Tuning a minibinder against Cas6/Csy4

The surface this binder covers is rich in arginine and lysine. It runs from a helical region of the target, across a strand and its adjoining loop, to a patch that includes aromatic and aliphatic side chains. The target is the type I-F CRISPR-associated endoribonuclease Cas6/Csy4 from Deferribacterales, and the binder has 69 residues in three helices. All structures and binding effects described here are inferred by computation, not observed in experiments.

Target sequence: MTHYIDIKMVPPVEVNVPVVLNKVFSRFHKTLIQEECPELAISFPAEKKQKGSPLGDILRIHGNEKELKFFMKTNWLGGMKDYVKFGMVKSVPSNAEHVVVRRVQVKSSAERIRRRQIKRHGLTEEEAREKIPDSLEKRIKEPYIDVKSGSTGNSFRLFIRQEKVSEPRLGGFNKYGLSKGGTVPFF

Starting binder: DAELYQEILDELFEELREAMAEGNDAEAIELLEEIEEVIGNLEDVDPDLAEQFEDMRDDAAFEFYFLAQ

Structure prediction before any mutation:
Amino acid sequence: MTHYIDIKMVPPVEVNVPVVLNKVFSRFHKTLIQEECPELAISFPAEKKQKGSPLGDILRIHGNEKELKFFMKTNWLGGMKDYVKFGMVKSVPSNAEHVVVRRVQVKSSAERIRRRQIKRHGLTEEEAREKIPDSLEKRIKEPYIDVKSGSTGNSFRLFIRQEKVSEPRLGGFNKYGLSKGGTVPFF
Amino acid sequence: DAELYQEILDELFEELREAMAEGNDAEAIELLEEIEEVIGNLEDVDPDLAEQFEDMRDDAAFEFYFLAQ
Repeated sequence: MTHYIDIKMVPPVEVNVPVVLNKVFSRFHKTLIQEECPELAISFPAEKKQKGSPLGDILRIHGNEKELKFFMKTNWLGGMKDYVKFGMVKSVPSNAEHVVVRRVQVKSSAERIRRRQIKRHGLTEEEAREKIPDSLEKRIKEPYIDVKSGSTGNSFRLFIRQEKVSEPRLGGFNKYGLSKGGTVPFF
Repeated sequence: DAELYQEILDELFEELREAMAEGNDAEAIELLEEIEEVIGNLEDVDPDLAEQFEDMRDDAAFEFYFLAQ
């Protein structure tokens, strides 16, 4: 990741930053898939710097210069251009740190898994409990983006963790631009 | 156990394909959520296999949320 571009959320007074970020991200995701872009990645350099906006007001997109210029020419922002500011594609500074920006997976409870085994496989409650013992549930505290369908209004939450690491890592990024092991510059 | 979670995911994806083919949006939404959660459980015991299912889930979710209708 040699270059980046920052998309800064600049909502009107009646709209908050997370609402704009959700819409901008959903358009990023849709375009990333539809244009078959290579592995572009994202980060949130303003995370926790603004009240009411846990991921902050900047979506940073990482890639090489050619990929980023191609992506920006797709007009992916559409009507959201009125609610953001962005400049040119820039080179990453030489003193950048390294972060892994990844999805945090929610987990199913033992009870929900047991209900499926009972329903699907005809187990008794006793058989299901023997097969799937009680366990502690993990709670997700990380910030999230609501990824919304434009056509139905249905949505899901995408929980995000940014973790600094001492060494850069090569690795892929998923279709949300989130890490499958790779790092992005952080500055 | 990885084998348990894999079996559940295979079943959920089969049910998801059926729900999407029938236009049963409420069922498809619930199945996509359940798939994501079980992938999370699988990640603890077999992260490479969980990544394969996560890719499958992301493809199905894109089809359902962004291409359907």

Binder helix 1 lies against target R116, Q117, R120 and H121. Helix 2 follows the target loop from Q105 to S108, and helix 3 reaches from target K180 past R103 and Y176 to H29 and F156. Each step mutates the best design so far, called the reference, and is compared with it. Mutations are always in the binder.

What happens with G40→A, where the helix 2 glycine just grazes target Q105, V106 and K107? Predicted binding is greatly reduced, and G40 stays. The mutant cannot be placed reliably on the target. One possible reason is that the helix passes too close to the loop to leave room for even a methyl group.

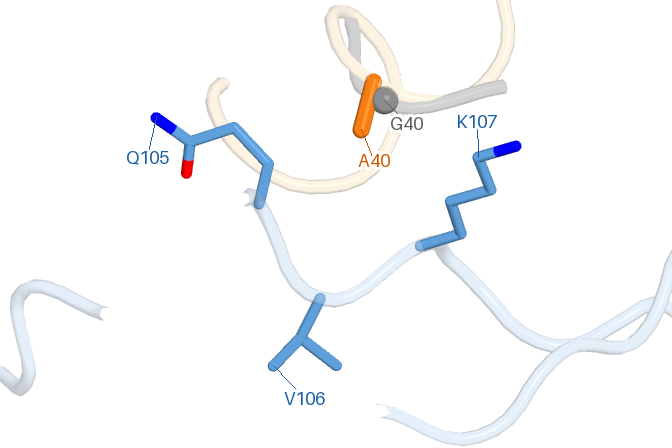
G40→A beside target Q105, V106 and K107, with the old side chain in gray, the new one in orange and target residues in blue. The close-ups each come from a single predicted structure, whose polar contacts are dashed; the description keeps to bonds found in a majority of the models.

How does E37→Q fare, given that this helix 2 glutamate rests on target V106, K107 and S108, shares a backbone hydrogen bond with S108 and forms a salt bridge with R112? It is superior by the score and becomes the reference. Q37 keeps the loop contacts and hydrogen-bonds to R112, while binder F62 gains contact with target H29. A neutral amide of similar length seems sufficient here, though the contacts do not show clearly why it is preferred.

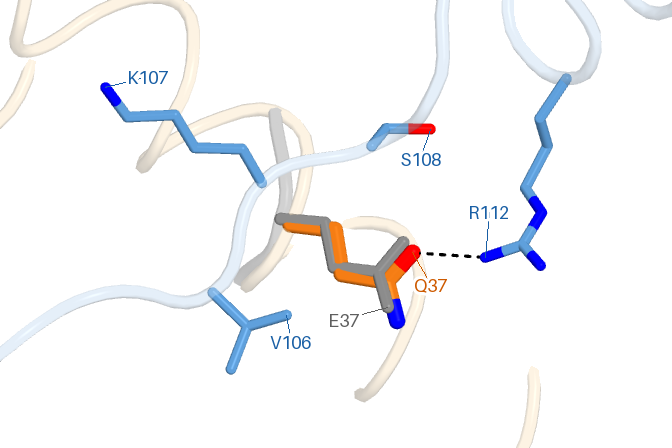
E37→Q with target V106, K107, S108 and R112.

What does D58→W do in helix 3, where the aspartate pairs with target R103 and both touches and hydrogen-bonds to Y176? The mutation is computed to be strongly unfavorable and is dropped. No dependable bound arrangement emerges. Tryptophan removes a charge partner for R103 and is probably too bulky for the site.

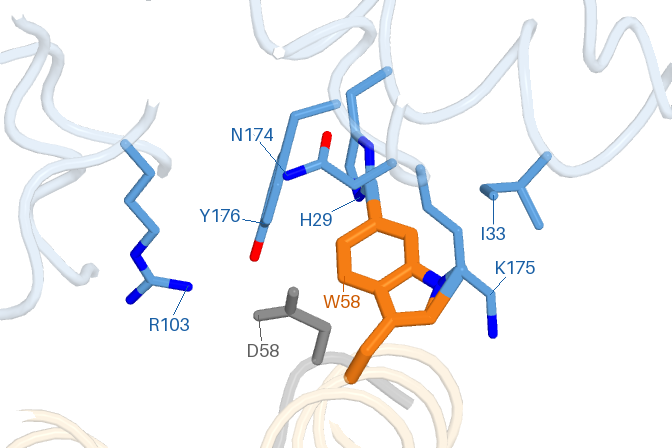
D58→W among target H29, I33, R103, N174, K175 and Y176.

What follows from combining E51→Q and F66→E in helix 3, when E51 lies against target K180 and F66 against H29, K30, V147 and K148? The pair is far inferior by the score, so neither is kept. The binder's position becomes uncertain. Replacing a packed aromatic ring with a carboxylate is a plausible cause, but its effect cannot be separated from the loss of charge at position 51.

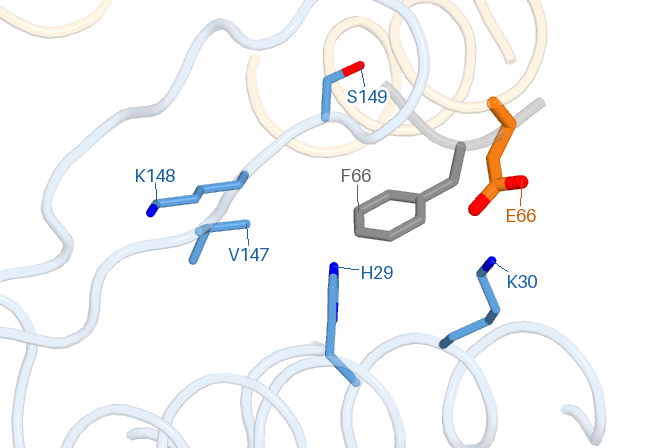
F66→E near target H29, K30, V147, K148 and S149.

How does the design respond to A61→E, at a helix 3 alanine with no lasting target contact? Predicted binding is improved, and E61 joins the reference. It forms a salt bridge with target R103, hydrogen-bonds to Y176 and leans on F156. Binder E54 loses its bridge to R103 and D58 its hydrogen bond to Y176, while binder E36 and R57 settle against target Q105 and R103, respectively. The glutamate may be better placed to serve these partners than the acids it takes over from.

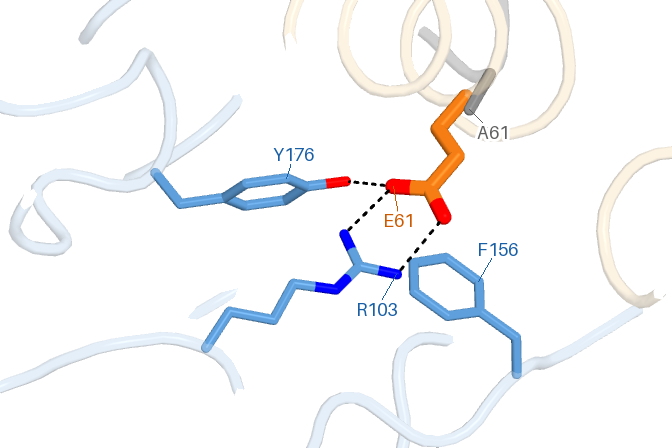
A61→E with target R103, F156 and Y176.

What is the effect of D55→I, which replaces a helix 3 aspartate bridged to target K180? It is computed to be highly unfavorable, and D55 remains. I55 finds no stable partner. Binder E51 also lets go of K180, and contacts with target Q105 and V106 are lost, although binder F62 and F66 gain some packing. The salt bridge may help hold this end of the helix in position.

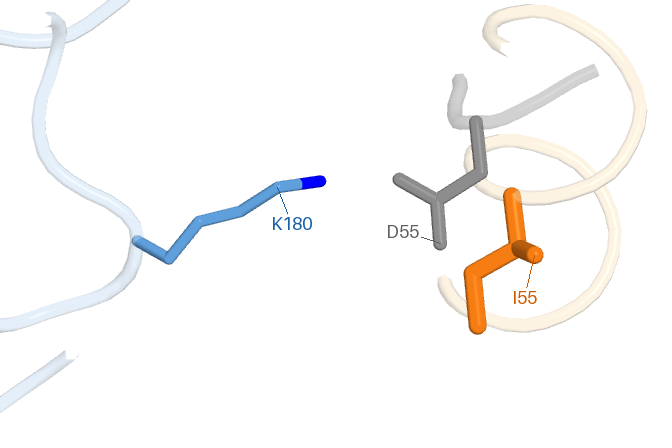
D55→I beside target K180.

What comes of E54→Q together with A68→N, where E54 touches and hydrogen-bonds to target Q105, and A68, in the binder's tail, only brushes S151? Predicted binding is sharply reduced, and both mutations are discarded. The modelled complex is too uncertain to read contacts from, and this step alone cannot assign the loss to either change.

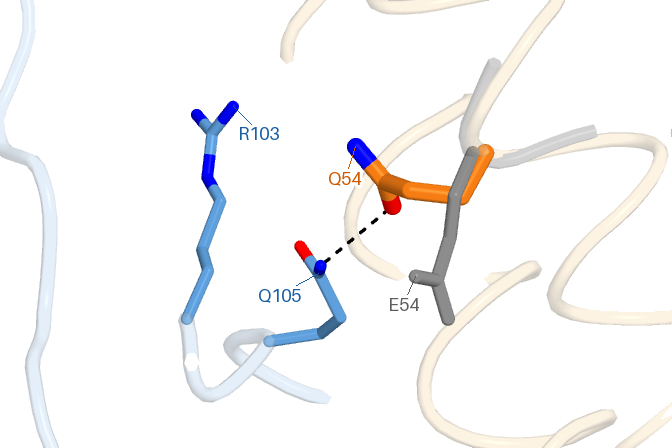
E54→Q with target R103 and Q105.

How do E7→Q and E36→N perform together, when E7 in helix 1 scarcely reaches target H121, and E36 in helix 2 bridges to R103 and rests on Q105? The pair is superior by the score, and both are carried forward. Q7 hydrogen-bonds to H121, and N36 hydrogen-bonds to R103 while staying against Q105. Binder I8 gains packing with target R116, and binder E54 loses its hydrogen bond to Q105. Amides appear to suit these sites, but neither mutation can be credited alone.

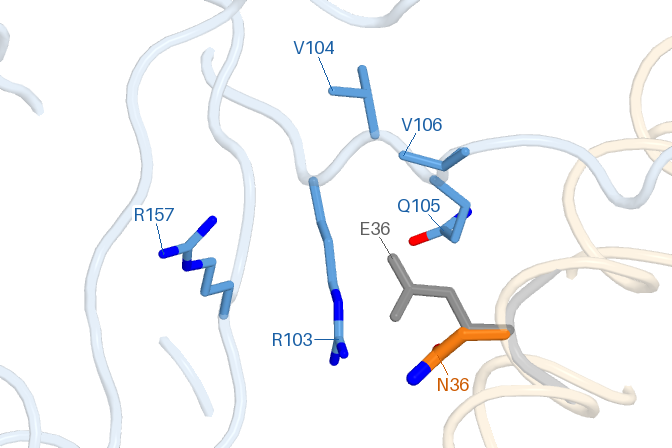
E36→N among target R103, V104, Q105, V106 and R157.

What happens when L12→A accompanies E54→Q, with L12 in helix 1 lying against target R116 and E54 now only skimming Q105? Predicted binding is essentially unchanged, so the reference stands. A12 grazes target R120, and Q54 remains marginal. Helix 1 trades several contacts, and binder E27 gains a salt bridge to R116, which may offset the lost leucine packing.

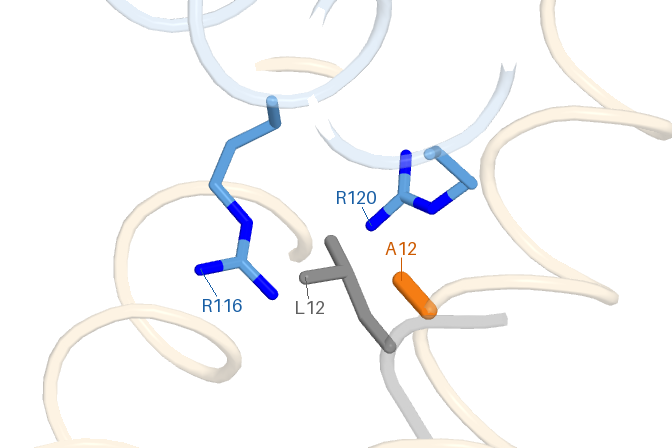
L12→A beside target R116 and R120.

What does E30→L do at a helix 2 position with no persistent target partner? It is about level by the score and is not adopted. Leucine finds no partner either, which suggests that this position contributes little to the interface.

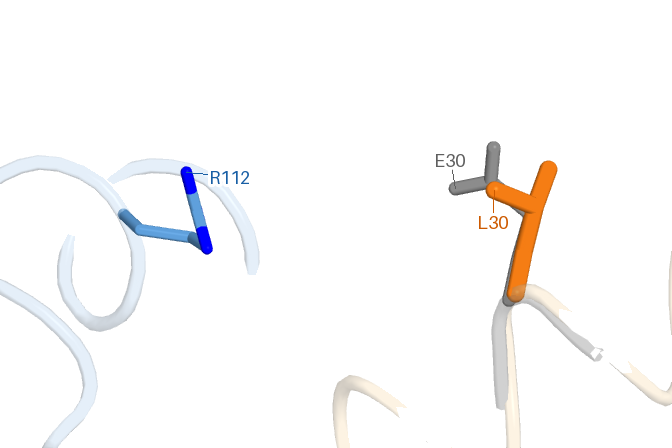
E30→L with target R112.

How does E34→T turn out, where the helix 2 glutamate lies along target R112 and pairs with its charge? Predicted binding is reduced, and E34 is retained. Threonine touches R112 and I113 but cannot form the salt bridge. Helix 1 contacts also shift, and binder Q7 loses its bond to target H121. The added packing apparently does not make up for the charge pair.

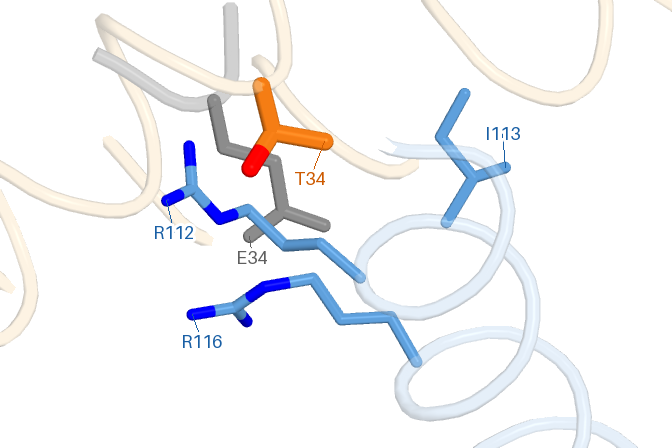
E34→T near target R112, I113 and R116.

What about Q69→D, at the binder's C-terminus, where glutamine has no regular contact with the target? The mutation is computed to be roughly neutral, and the reference keeps Q69. D69 does hydrogen-bond to target S149 and the backbone of S151, and binder D59 gains a bridge to target K175. Bonds made by a mobile, exposed end may only just repay the cost of ordering it and displacing water.

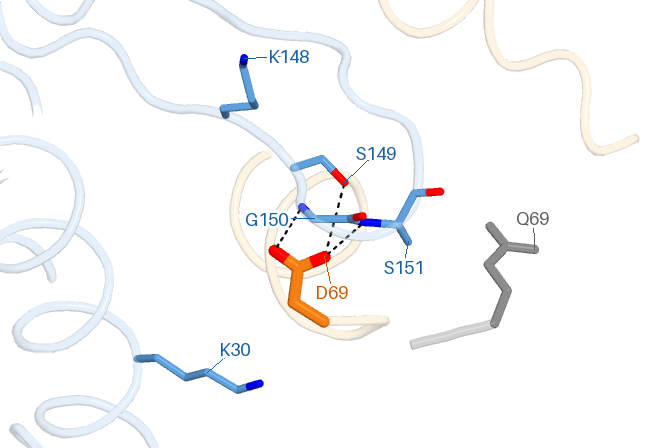
Q69→D near target K30, K148, S149, G150 and S151, with the old binder overlaid on the new pose.

What results from E30→D with E54→Q, when E30 has no settled partner and E54 has only a glancing contact with target Q105? Predicted binding is about the same, and neither is taken up. D30 just reaches target R112, and Q54 stays at the edge of Q105. Both positions seem peripheral in this reference.

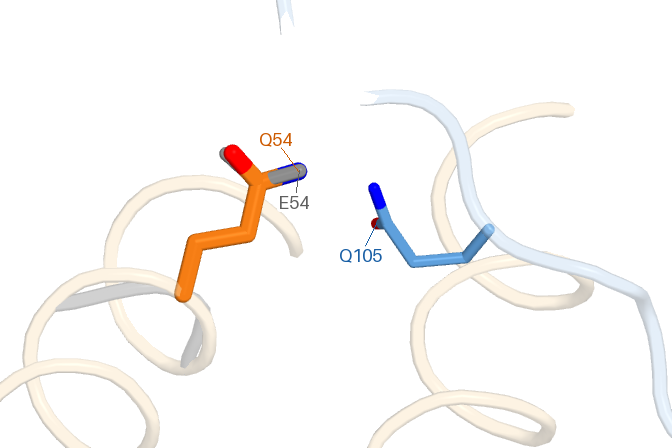
E54→Q beside target Q105.

How does L4→Q fare near the start of helix 1, where leucine nestles against target Q117 and I132? It is inferior by the score, so L4 stays. Q4 rests on target K131 instead. Despite some new contacts nearby, binder Q7 loses its hydrogen bond to target H121, and target R116 loses its packing with binder I8 and its bridge to E11. A nonpolar side chain here probably helps seat the helix.

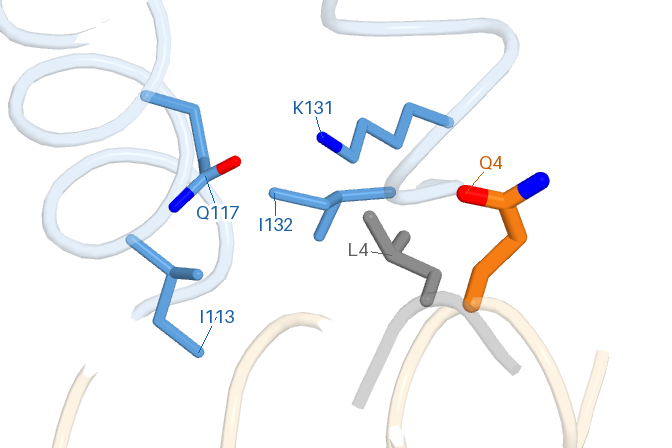
L4→Q among target I113, Q117, K131 and I132.

What does E54→Q do alone, starting from that same faint contact with target Q105? Predicted binding is effectively unchanged, and the reference holds. Q54 touches Q105 just as lightly, and binder I8 loses contact with target R116. This casts suspicion on A68→N for the earlier large loss, but only tentatively, because E54 still hydrogen-bonds to Q105 in the reference used for that step.

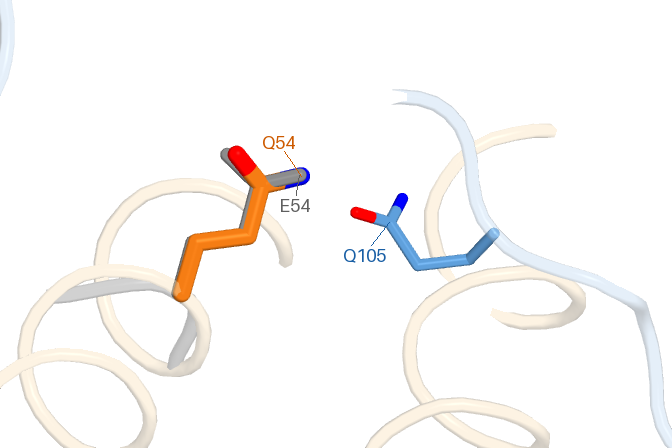
E54→Q with target Q105.

What is the outcome of R57→K with L67→E, where R57 in helix 3 lies against target R103 despite their like charges, and L67 in the tail has no steady partner? The pair is computed to be unfavorable and is set aside. K57 remains near R103 without packing against it, and E67 engages nothing. Binder N36 loses its hydrogen bond to R103, and D58 its packing with target Y176. Arginine's flat head group may fit against another arginine as lysine cannot, though L67→E could also contribute.

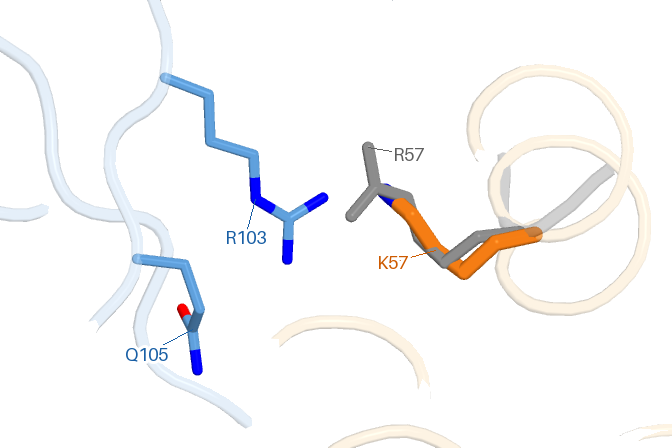
R57→K beside target R103 and Q105.

The best design overall carries E7→Q, E36→N, E37→Q and A61→E. It is far superior to the start by the score, and its interface is predicted with confidence.

Final binder: DAELYQQILDELFEELREAMAEGNDAEAIELLEEINQVIGNLEDVDPDLAEQFEDMRDDAEFEFYFLAQ

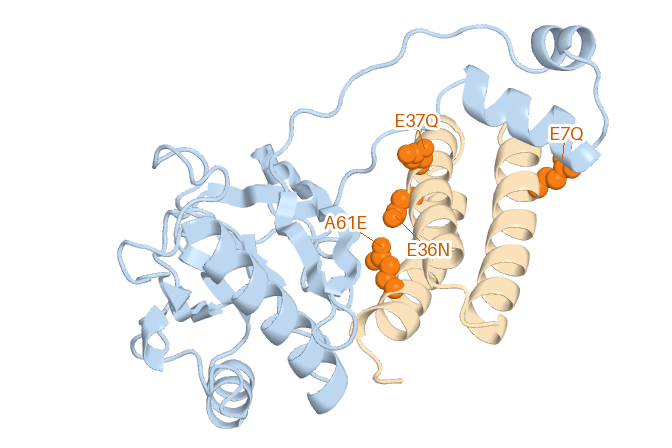
The final complex, with the target in pale blue, the binder in pale orange and side chains that differ from the start as orange spheres.

The predictions favor a binder that meets this basic surface with acids in particular places: E34 for target R112, D55 for K180, and D58 and E61 for R103 and Y176. Binder E11, E15, E43 and D44 also form modelled salt bridges, though no step tests them. Not every polar contact needs a charge. Glutamine is preferred at binder position 37, and amides at 7 and 36 are favored as a pair.

For close packing, the predictions favor glycine at binder position 40 beside the target loop and leucine at 4 against target I132. The aromatic binder residues F62, Y65 and F66 cover the patch around target H29, V147 and F156, although only F66 is tested. It and binder R57 look worth keeping, on the evidence of paired mutations. Binder positions 30, 54 and 69 tolerate the substitutions tried in the final design, with no predicted gain. The changes to avoid are added bulk at 40, nonpolar replacements for the acids at 55 and 58, loss of the acid at 34, and a polar side chain at 4.